The starting design was a 113-residue nanobody (VHH) directed at a bacterial HTH iclR-type domain-containing protein, whose sequence here may represent a single domain. All structures were computed, and every binding outcome is a prediction drawn from them, not a measurement.

Target: MPLLDQKKNKSFLLVLNQLKQIDPEFPIQYAICLAEIAECEGCSLTDLSEKTGLALSTVSRIVGALSNYRQKGEAYGLVDMRVSETERRKKELFLTEKGLHTLTKILSSFE

Starting design: QVQLQESGGGLVQPGGSLRLSCAASGTSGIPRRMGWYRQAPGKERELVASINLLGRTKYAESVEGRFTISRDNVKNTLYLQMNSLKPEDTAMYYCRDYYTNSWGQGTQVTVSS

Backbone model:
Amino acid sequence: MPLLDQKKNKSFLLVLNQLKQIDPEFPIQYAICLAEIAECEGCSLTDLSEKTGLALSTVSRIVGALSNYRQKGEAYGLVDMRVSETERRKKELFLTEKGLHTLTKILSSFE
Amino acid sequence: QVQLQESGGGLVQPGGSLRLSCAASGTSGIPRRMGWYRQAPGKERELVASINLLGRTKYAESVEGRFTISRDNVKNTLYLQMNSLKPEDTAMYYCRDYYTNSWGQGTQVTVSS
């Protein structure tokens, strides 16, 4: 059996603790969407739906919560959703300054 | 506000090389997704290469293996190394910062047989 890597397991714990700093019950799907947006800033909700395998309605709710709307509690303010200059119905996704700072802290855990 | 200034274009023979630079000013210091686009006369602007916030690169199929996008985060400069140039690479080349949706004024690349 492969030997488990002690340093990588520590990094995994640190990442999980960073997510808990955002919200003690931060949903894993929200973290996935955050990471996918970092992979492709400027991508649409449709692109995010395809990348995550989640329904468009699900992605829309998640991005709402990550940006400026959440049905329960305060929105996270990690994502900025902007109307496309070329397609008025298309929304383009970016990390806010807070989102970028948060992701930087999460990723520093892999050191 | 981000301001982008391209340079390094010019006239080159087929098979030649050029290196484009895009100097960025007014940034927060943390690199974001940036890209190179090109537009030939009478054609739509097309993506040539991009580099994301994490450093991952993507290339148009027509340039893969010949062009290399990179950046220097200290100088806030985006580069496009263009090797094995072909007449169909002739276009105005533009630098883009996706976060601010900023574009440079472009630098002309002409590959003449």

Numbering is sequential along each chain, not by an antibody scheme. In the binder's CDR1, I30 lay against target L100, R32 formed salt bridges with target E41 and E97, and R33 hydrogen-bonded to the backbone of target E41. In CDR2, N52, L53, L54 and R56 gathered around target A38 and E39, at the end of a helix. In CDR3, Y99 rested on target strand residues R82 and F94, while N101 hydrogen-bonded to target E85. Each round altered the running best, initially this design, and was compared with it.

## Round 1: R33->Y + Y99->W

Binder R33 had packed against target E41, and Y99 against target R82 and F94. The model suggested that the pair left affinity far lower, and it was dropped. The variant had no reliable pose, so neither aromatic substitution could be singled out.

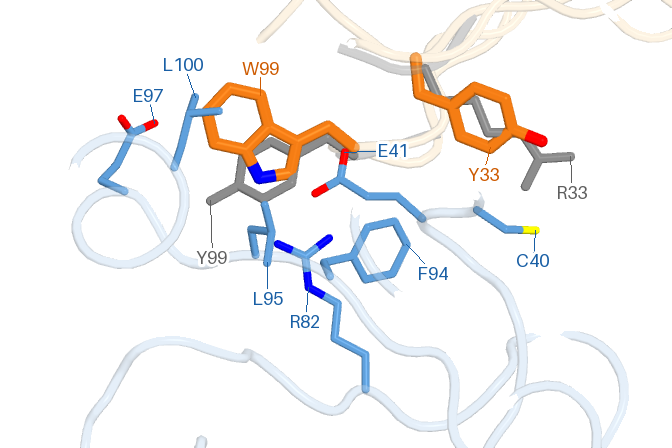
R33->Y + Y99->W laid onto the earlier pose near target E41, R82 and F94, with old side chains gray, new ones orange and target residues blue. Dashes in these pictures mark polar contacts in a single prediction; the text goes by what most predictions agree on, which may be fewer bonds.

## Round 2: L53->D + N101->R

Binder L53 had touched target A38, E41 and L100, and N101 had bonded to target E85. The predicted verdict was strongly detrimental. No dependable pose emerged. Aspartate may have been ill suited to a partly hydrophobic site beside a glutamate, though it was not tested alone.

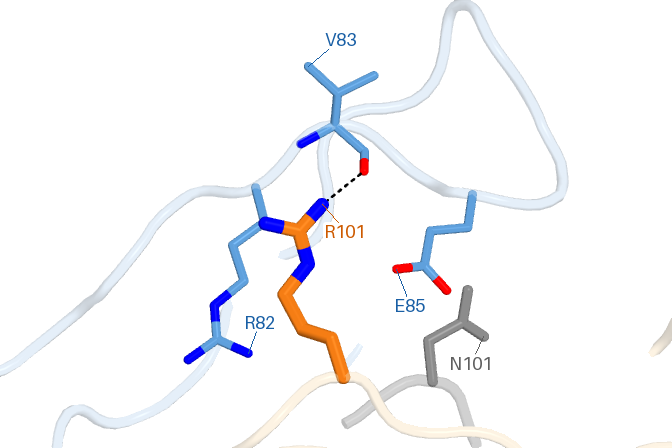
N101->R beside target R82, V83 and E85.

## Round 3: R33->H

Binder R33 had lain along target E41 and bonded to its backbone. The computed outcome was a loss of binding. Histidine kept both interactions, so the contacts did not explain it; arginine's positive charge may have mattered near this acidic patch.

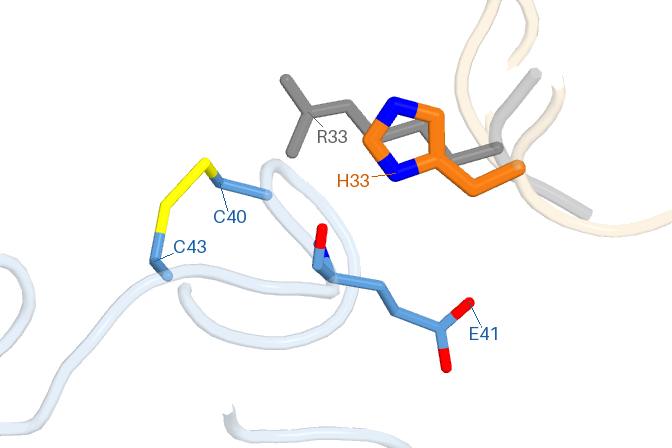
R33->H beside target C40, E41 and C43.

## Round 4: R33->Y

The same arginine against target E41 now became tyrosine alone. The model put affinity lower than before and could not place the variant with confidence. Losing the charge was again a plausible cause. The drop was smaller than in round 1, suggesting that Y99->W had added a cost there.

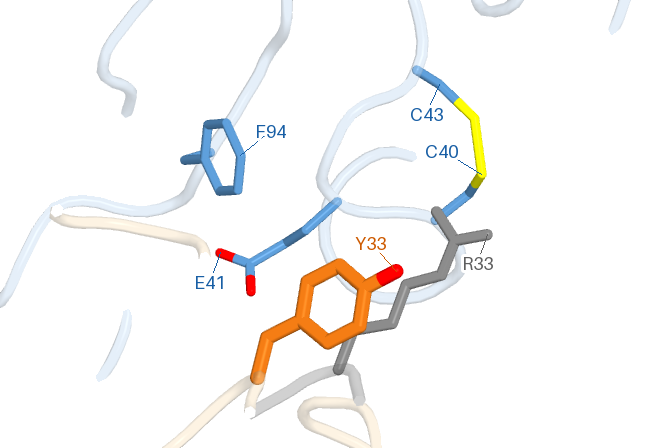
R33->Y near target C40, E41 and F94.

## Round 5: N52->S + R56->S

Binder N52 had packed on target E39 and bonded to its backbone, while R56 formed a salt bridge with it. The pair was predicted to be highly beneficial and became the running best. Both serines hydrogen-bonded to E39, and S52 also packed against it. Short hydroxyl side chains may have let the loop fit the glutamate more closely, outweighing the lost salt bridge, but the credit belonged to the pair.

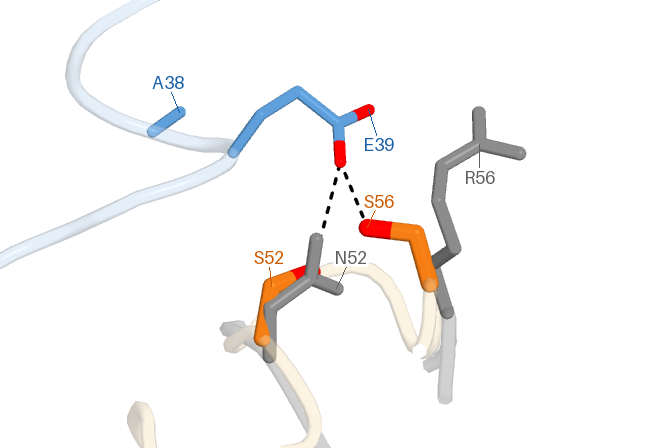
N52->S + R56->S beside target A38 and E39.

## Round 6: R33->L + N101->S

Binder R33 now touched target C40 as well as E41, and N101 still bonded to target E85. The modelled result was a large loss of binding. L33 kept only the packing on E41, while S101 bonded to target R82 instead. Binder S52, L53 and Y99 also lost packing, suggesting a wider shift that could not be assigned to either substitution.

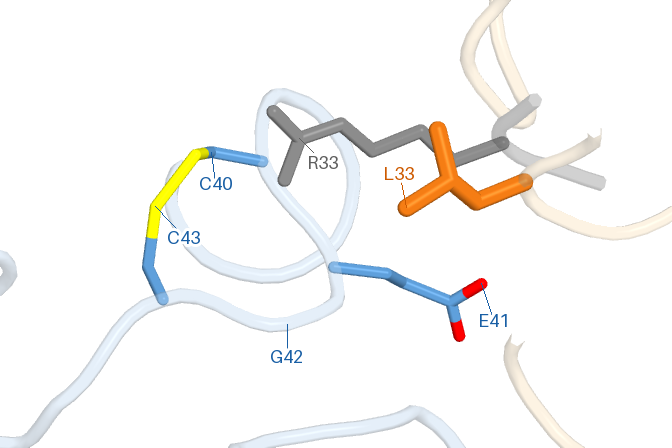
R33->L beside target C40, E41 and C43.

## Round 7: R32->S

Binder R32 had formed salt bridges with target E41 and E97 and a hydrogen bond to the backbone of target L95. Predicted affinity fell sharply. No convincing pose was found, probably because serine had neither the reach nor the charge to engage those partners.

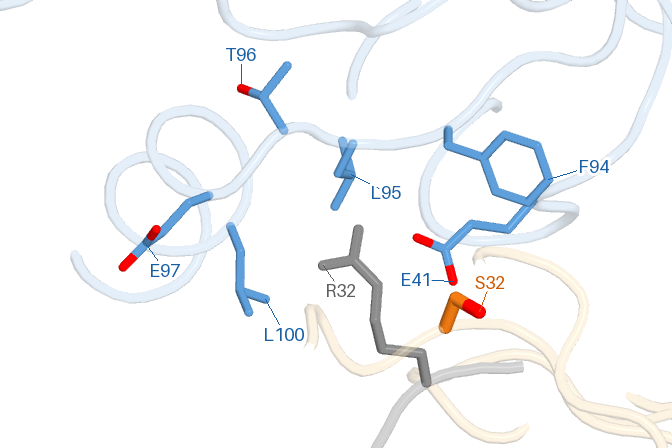
R32->S near target E41, L95 and E97.

## Round 8: R32->E

The arginine between target E41 and E97 was next given the opposite charge. The computed verdict was severely detrimental. The pose was again uncertain; a carboxylate here would likely have replaced attraction with repulsion.

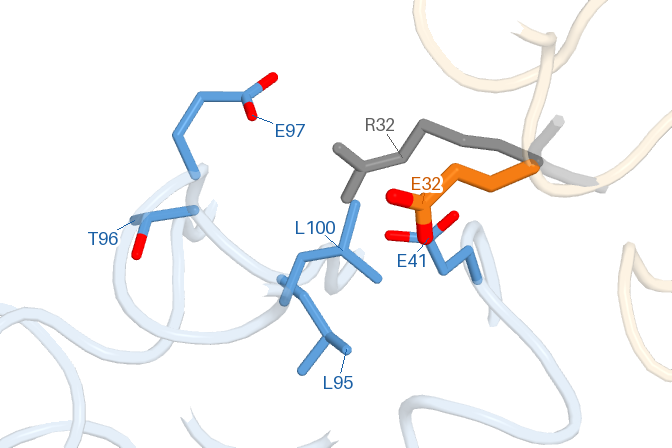
R32->E laid onto the earlier pose near target E41, L95 and E97.

## Round 9: S52->K

Binder S52 had packed against target E39 and hydrogen-bonded to it. The predicted outcome was a large loss of binding. Lysine only grazed target E39 and C40, while binder S56 lost its bond to E39, R32 its salt bridge with target E97, and R33 its packing on target E41. A complementary charge apparently could not make up for a poor fit.

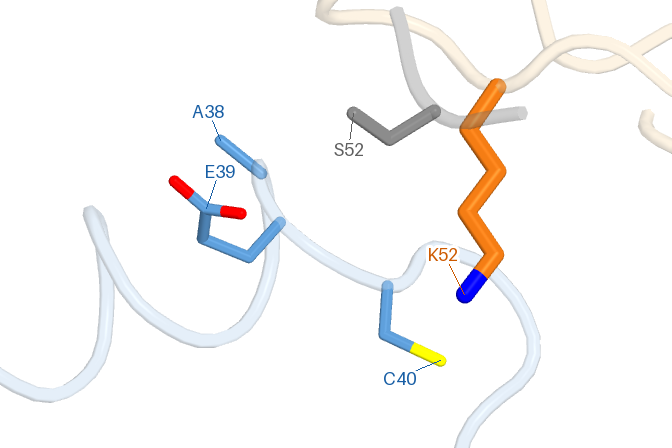
S52->K beside target A38, E39 and C40.

## Round 10: S52->F + Y99->R

Binder S52 had engaged target E39, and Y99 had lain on target R82 and F94. The model suggested lower affinity for the pair. F52 packed on target C40 instead, and binder S56 lost its bond to E39. R99 kept the backbone hydrogen bond to R82 but not the packing, and binder R96 came close to that like-charged residue. Either substitution could have contributed.

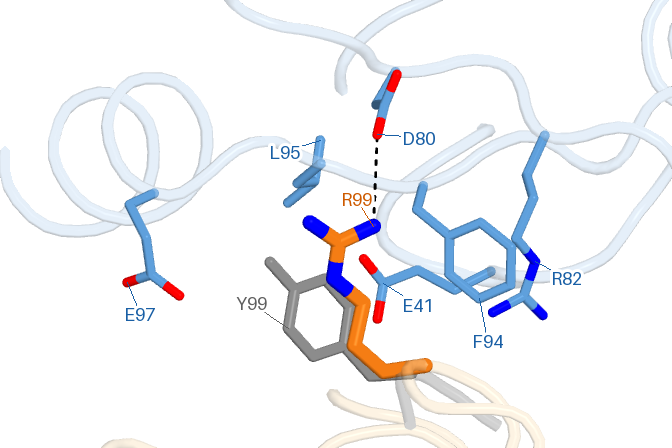
Y99->R near target R82, F94 and E97.

## Round 11: S52->L

Binder S52, the hydrogen-bond partner of target E39, became leucine. This was predicted to be strongly detrimental. Leucine hardly reached target E39 or C40, and binder S56 again lost its bond. Lysine, phenylalanine and leucine had all coincided with that loss, suggesting that bulk displaced the loop, although size alone did not explain why the phenylalanine pair suffered less.

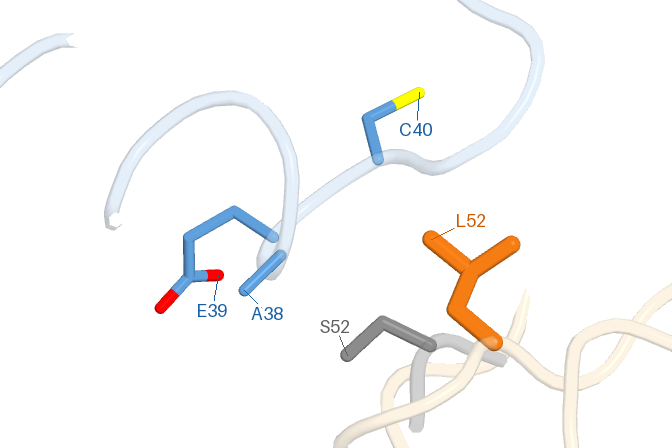
S52->L beside target A38, E39 and C40.

## Round 12: L54->V

Binder L54 had rested against target A38 and E39. The computed outcome was a gain in binding, and V54 joined the two serines in the running best. Valine touched the same residues, so the contacts offered no explanation. Its shorter, branched side chain may have sat more comfortably against the helix.

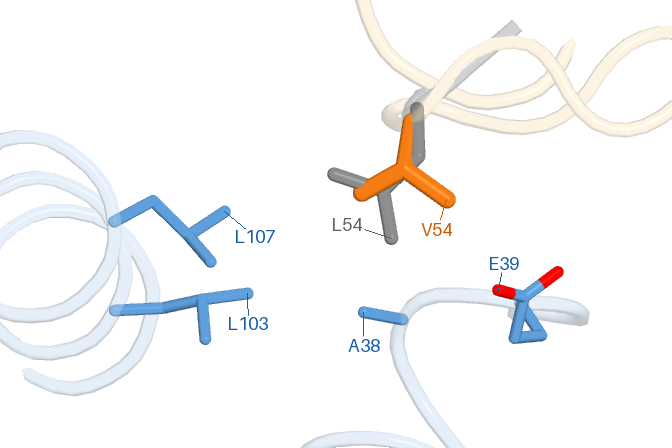
L54->V near target A38, E39, L103 and L107.

## Round 13: R32->Y

In the new running best, binder R32 packed against target E41, formed a salt bridge with it and bonded to the backbone of target L95. The model left affinity much lower after the substitution. Tyrosine kept the L95 bond but lost E41, and new backbone hydrogen bonds from binder R33 and L53 to E41 did not compensate. Together with serine and glutamate, this pointed to a need for positive charge.

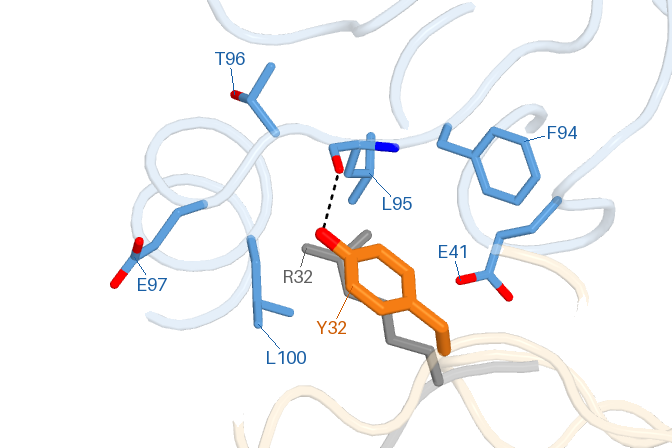
R32->Y near target E41, L95 and E97.

## Round 14: R33->W + L53->K

Binder R33 had touched target C40 and E41, and L53 had touched target A38, E41 and L100. The predicted verdict was heavily detrimental. No trustworthy pose resulted. Removing the arginine and putting a charge into a partly hydrophobic site were both plausible causes.

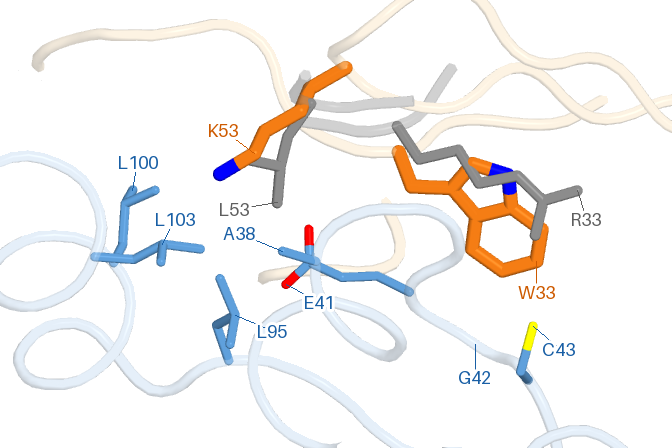
R33->W + L53->K near target A38, E41 and L100.

## Round 15: S52->G + S56->N

Binder S52 had packed on target E39, and S56 had hydrogen-bonded to it. The modelled outcome was a large loss of binding. Glycine made no stable contact, asparagine bonded to the E39 backbone instead, and binder L53 traded target E41 for L95. Smallness alone may not have sufficed at position 52, though the substitutions were not separated.

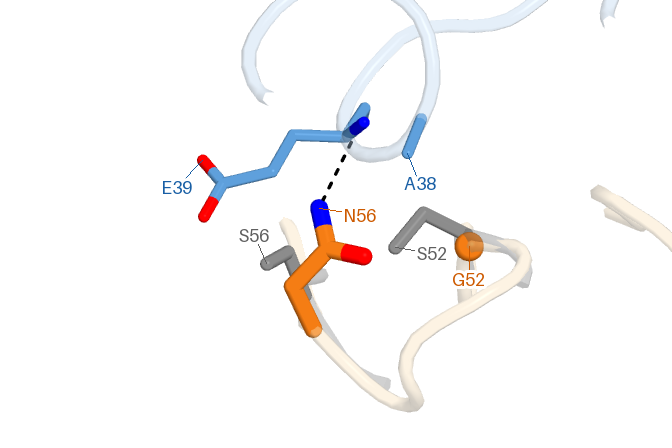
S52->G + S56->N beside target A38 and E39.

## Round 16: S56->I + Y99->R

Binder S56 had bonded to target E39, and Y99 had packed on target R82 and F94. The model suggested far lower affinity and gave no reliable pose. Isoleucine could offer no side-chain hydrogen bond, and arginine would have faced a like charge, so either might have hurt.

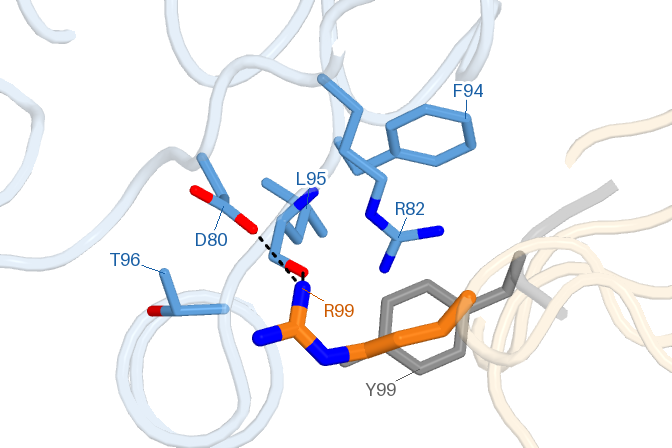
Y99->R near target D80, R82 and F94.

## Round 17: L53->W

Binder L53 had nestled against target A38, E41 and L100. The computed verdict was detrimental. Tryptophan kept A38 and L100 and reached target L95, L103, T104 and L107, but gave up E41. Broader hydrophobic contact did not help, perhaps because leucine better fitted the junction of the nonpolar and acidic surfaces.

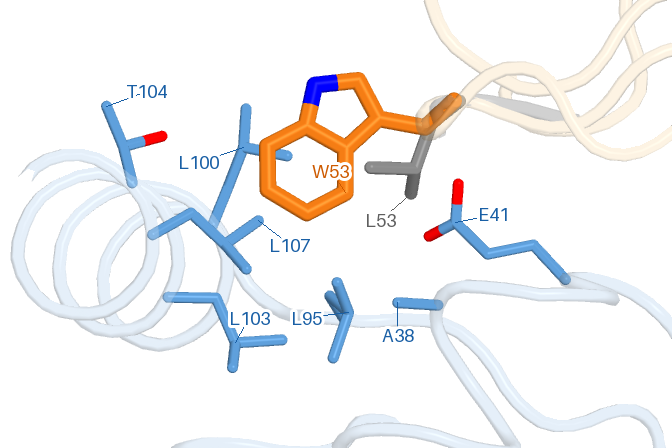
L53->W among target A38, L95, L100, L103 and L107.

## Round 18: Y98->M + Y99->D

Binder Y98 had only brushed target E41, R82 and F94, whereas Y99 had packed on the latter two. The predicted outcome was a large loss of binding, with no credible pose. Aspartate might have paired with R82, but it lacked tyrosine's flat packing surface; the share due to M98 remained unknown.

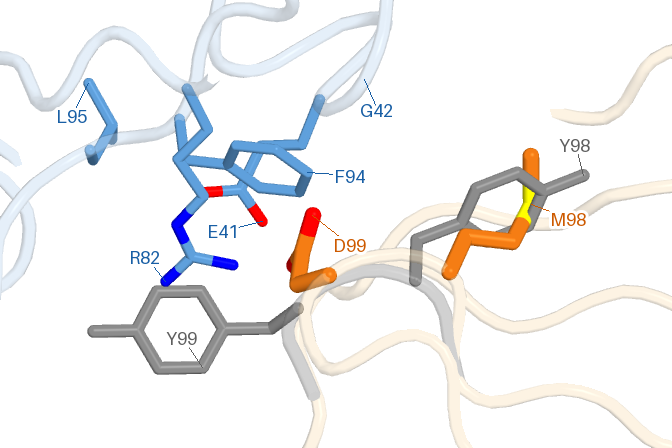
Y98->M + Y99->D laid onto the earlier pose near target E41, R82 and F94.

## The overall best

The best design came from round 12 and carried N52->S + L54->V + R56->S, all in CDR2. It was predicted to bind far better than the start, with a confidently modelled interface.

Final design: QVQLQESGGGLVQPGGSLRLSCAASGTSGIPRRMGWYRQAPGKERELVASISLVGSTKYAESVEGRFTISRDNVKNTLYLQMNSLKPEDTAMYYCRDYYTNSWGQGTQVTVSS

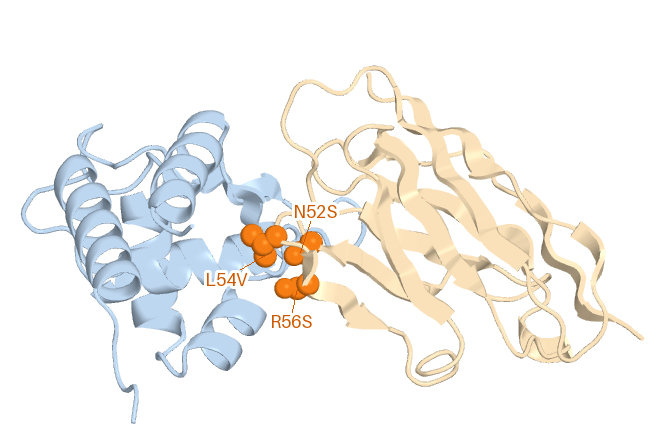
The whole final complex, with the target pale blue, the binder pale orange and side chains that differ from the start as orange spheres.

## What the target wants

The predictions favored arginine at binder positions 32 and 33, facing target E41 and the nearby backbone. Every replacement tried at either position fared worse, even those that preserved a hydrogen bond.

Around target A38 and E39, they favored compact side chains: serines together at binder 52 and 56, and valine at 54. Target L100 was covered by binder I30, which was never varied, and L53, where leucine did better than tryptophan or either charged variant. Against target R82 and F94 they favored keeping binder Y99, although it was only ever replaced alongside another substitution.

The predictions argued against removing the CDR1 charges, putting a bulky side chain at binder 52, or adding charge or bulk at 53. Neither an extra opposite charge nor a larger contact surface reliably improved predicted binding.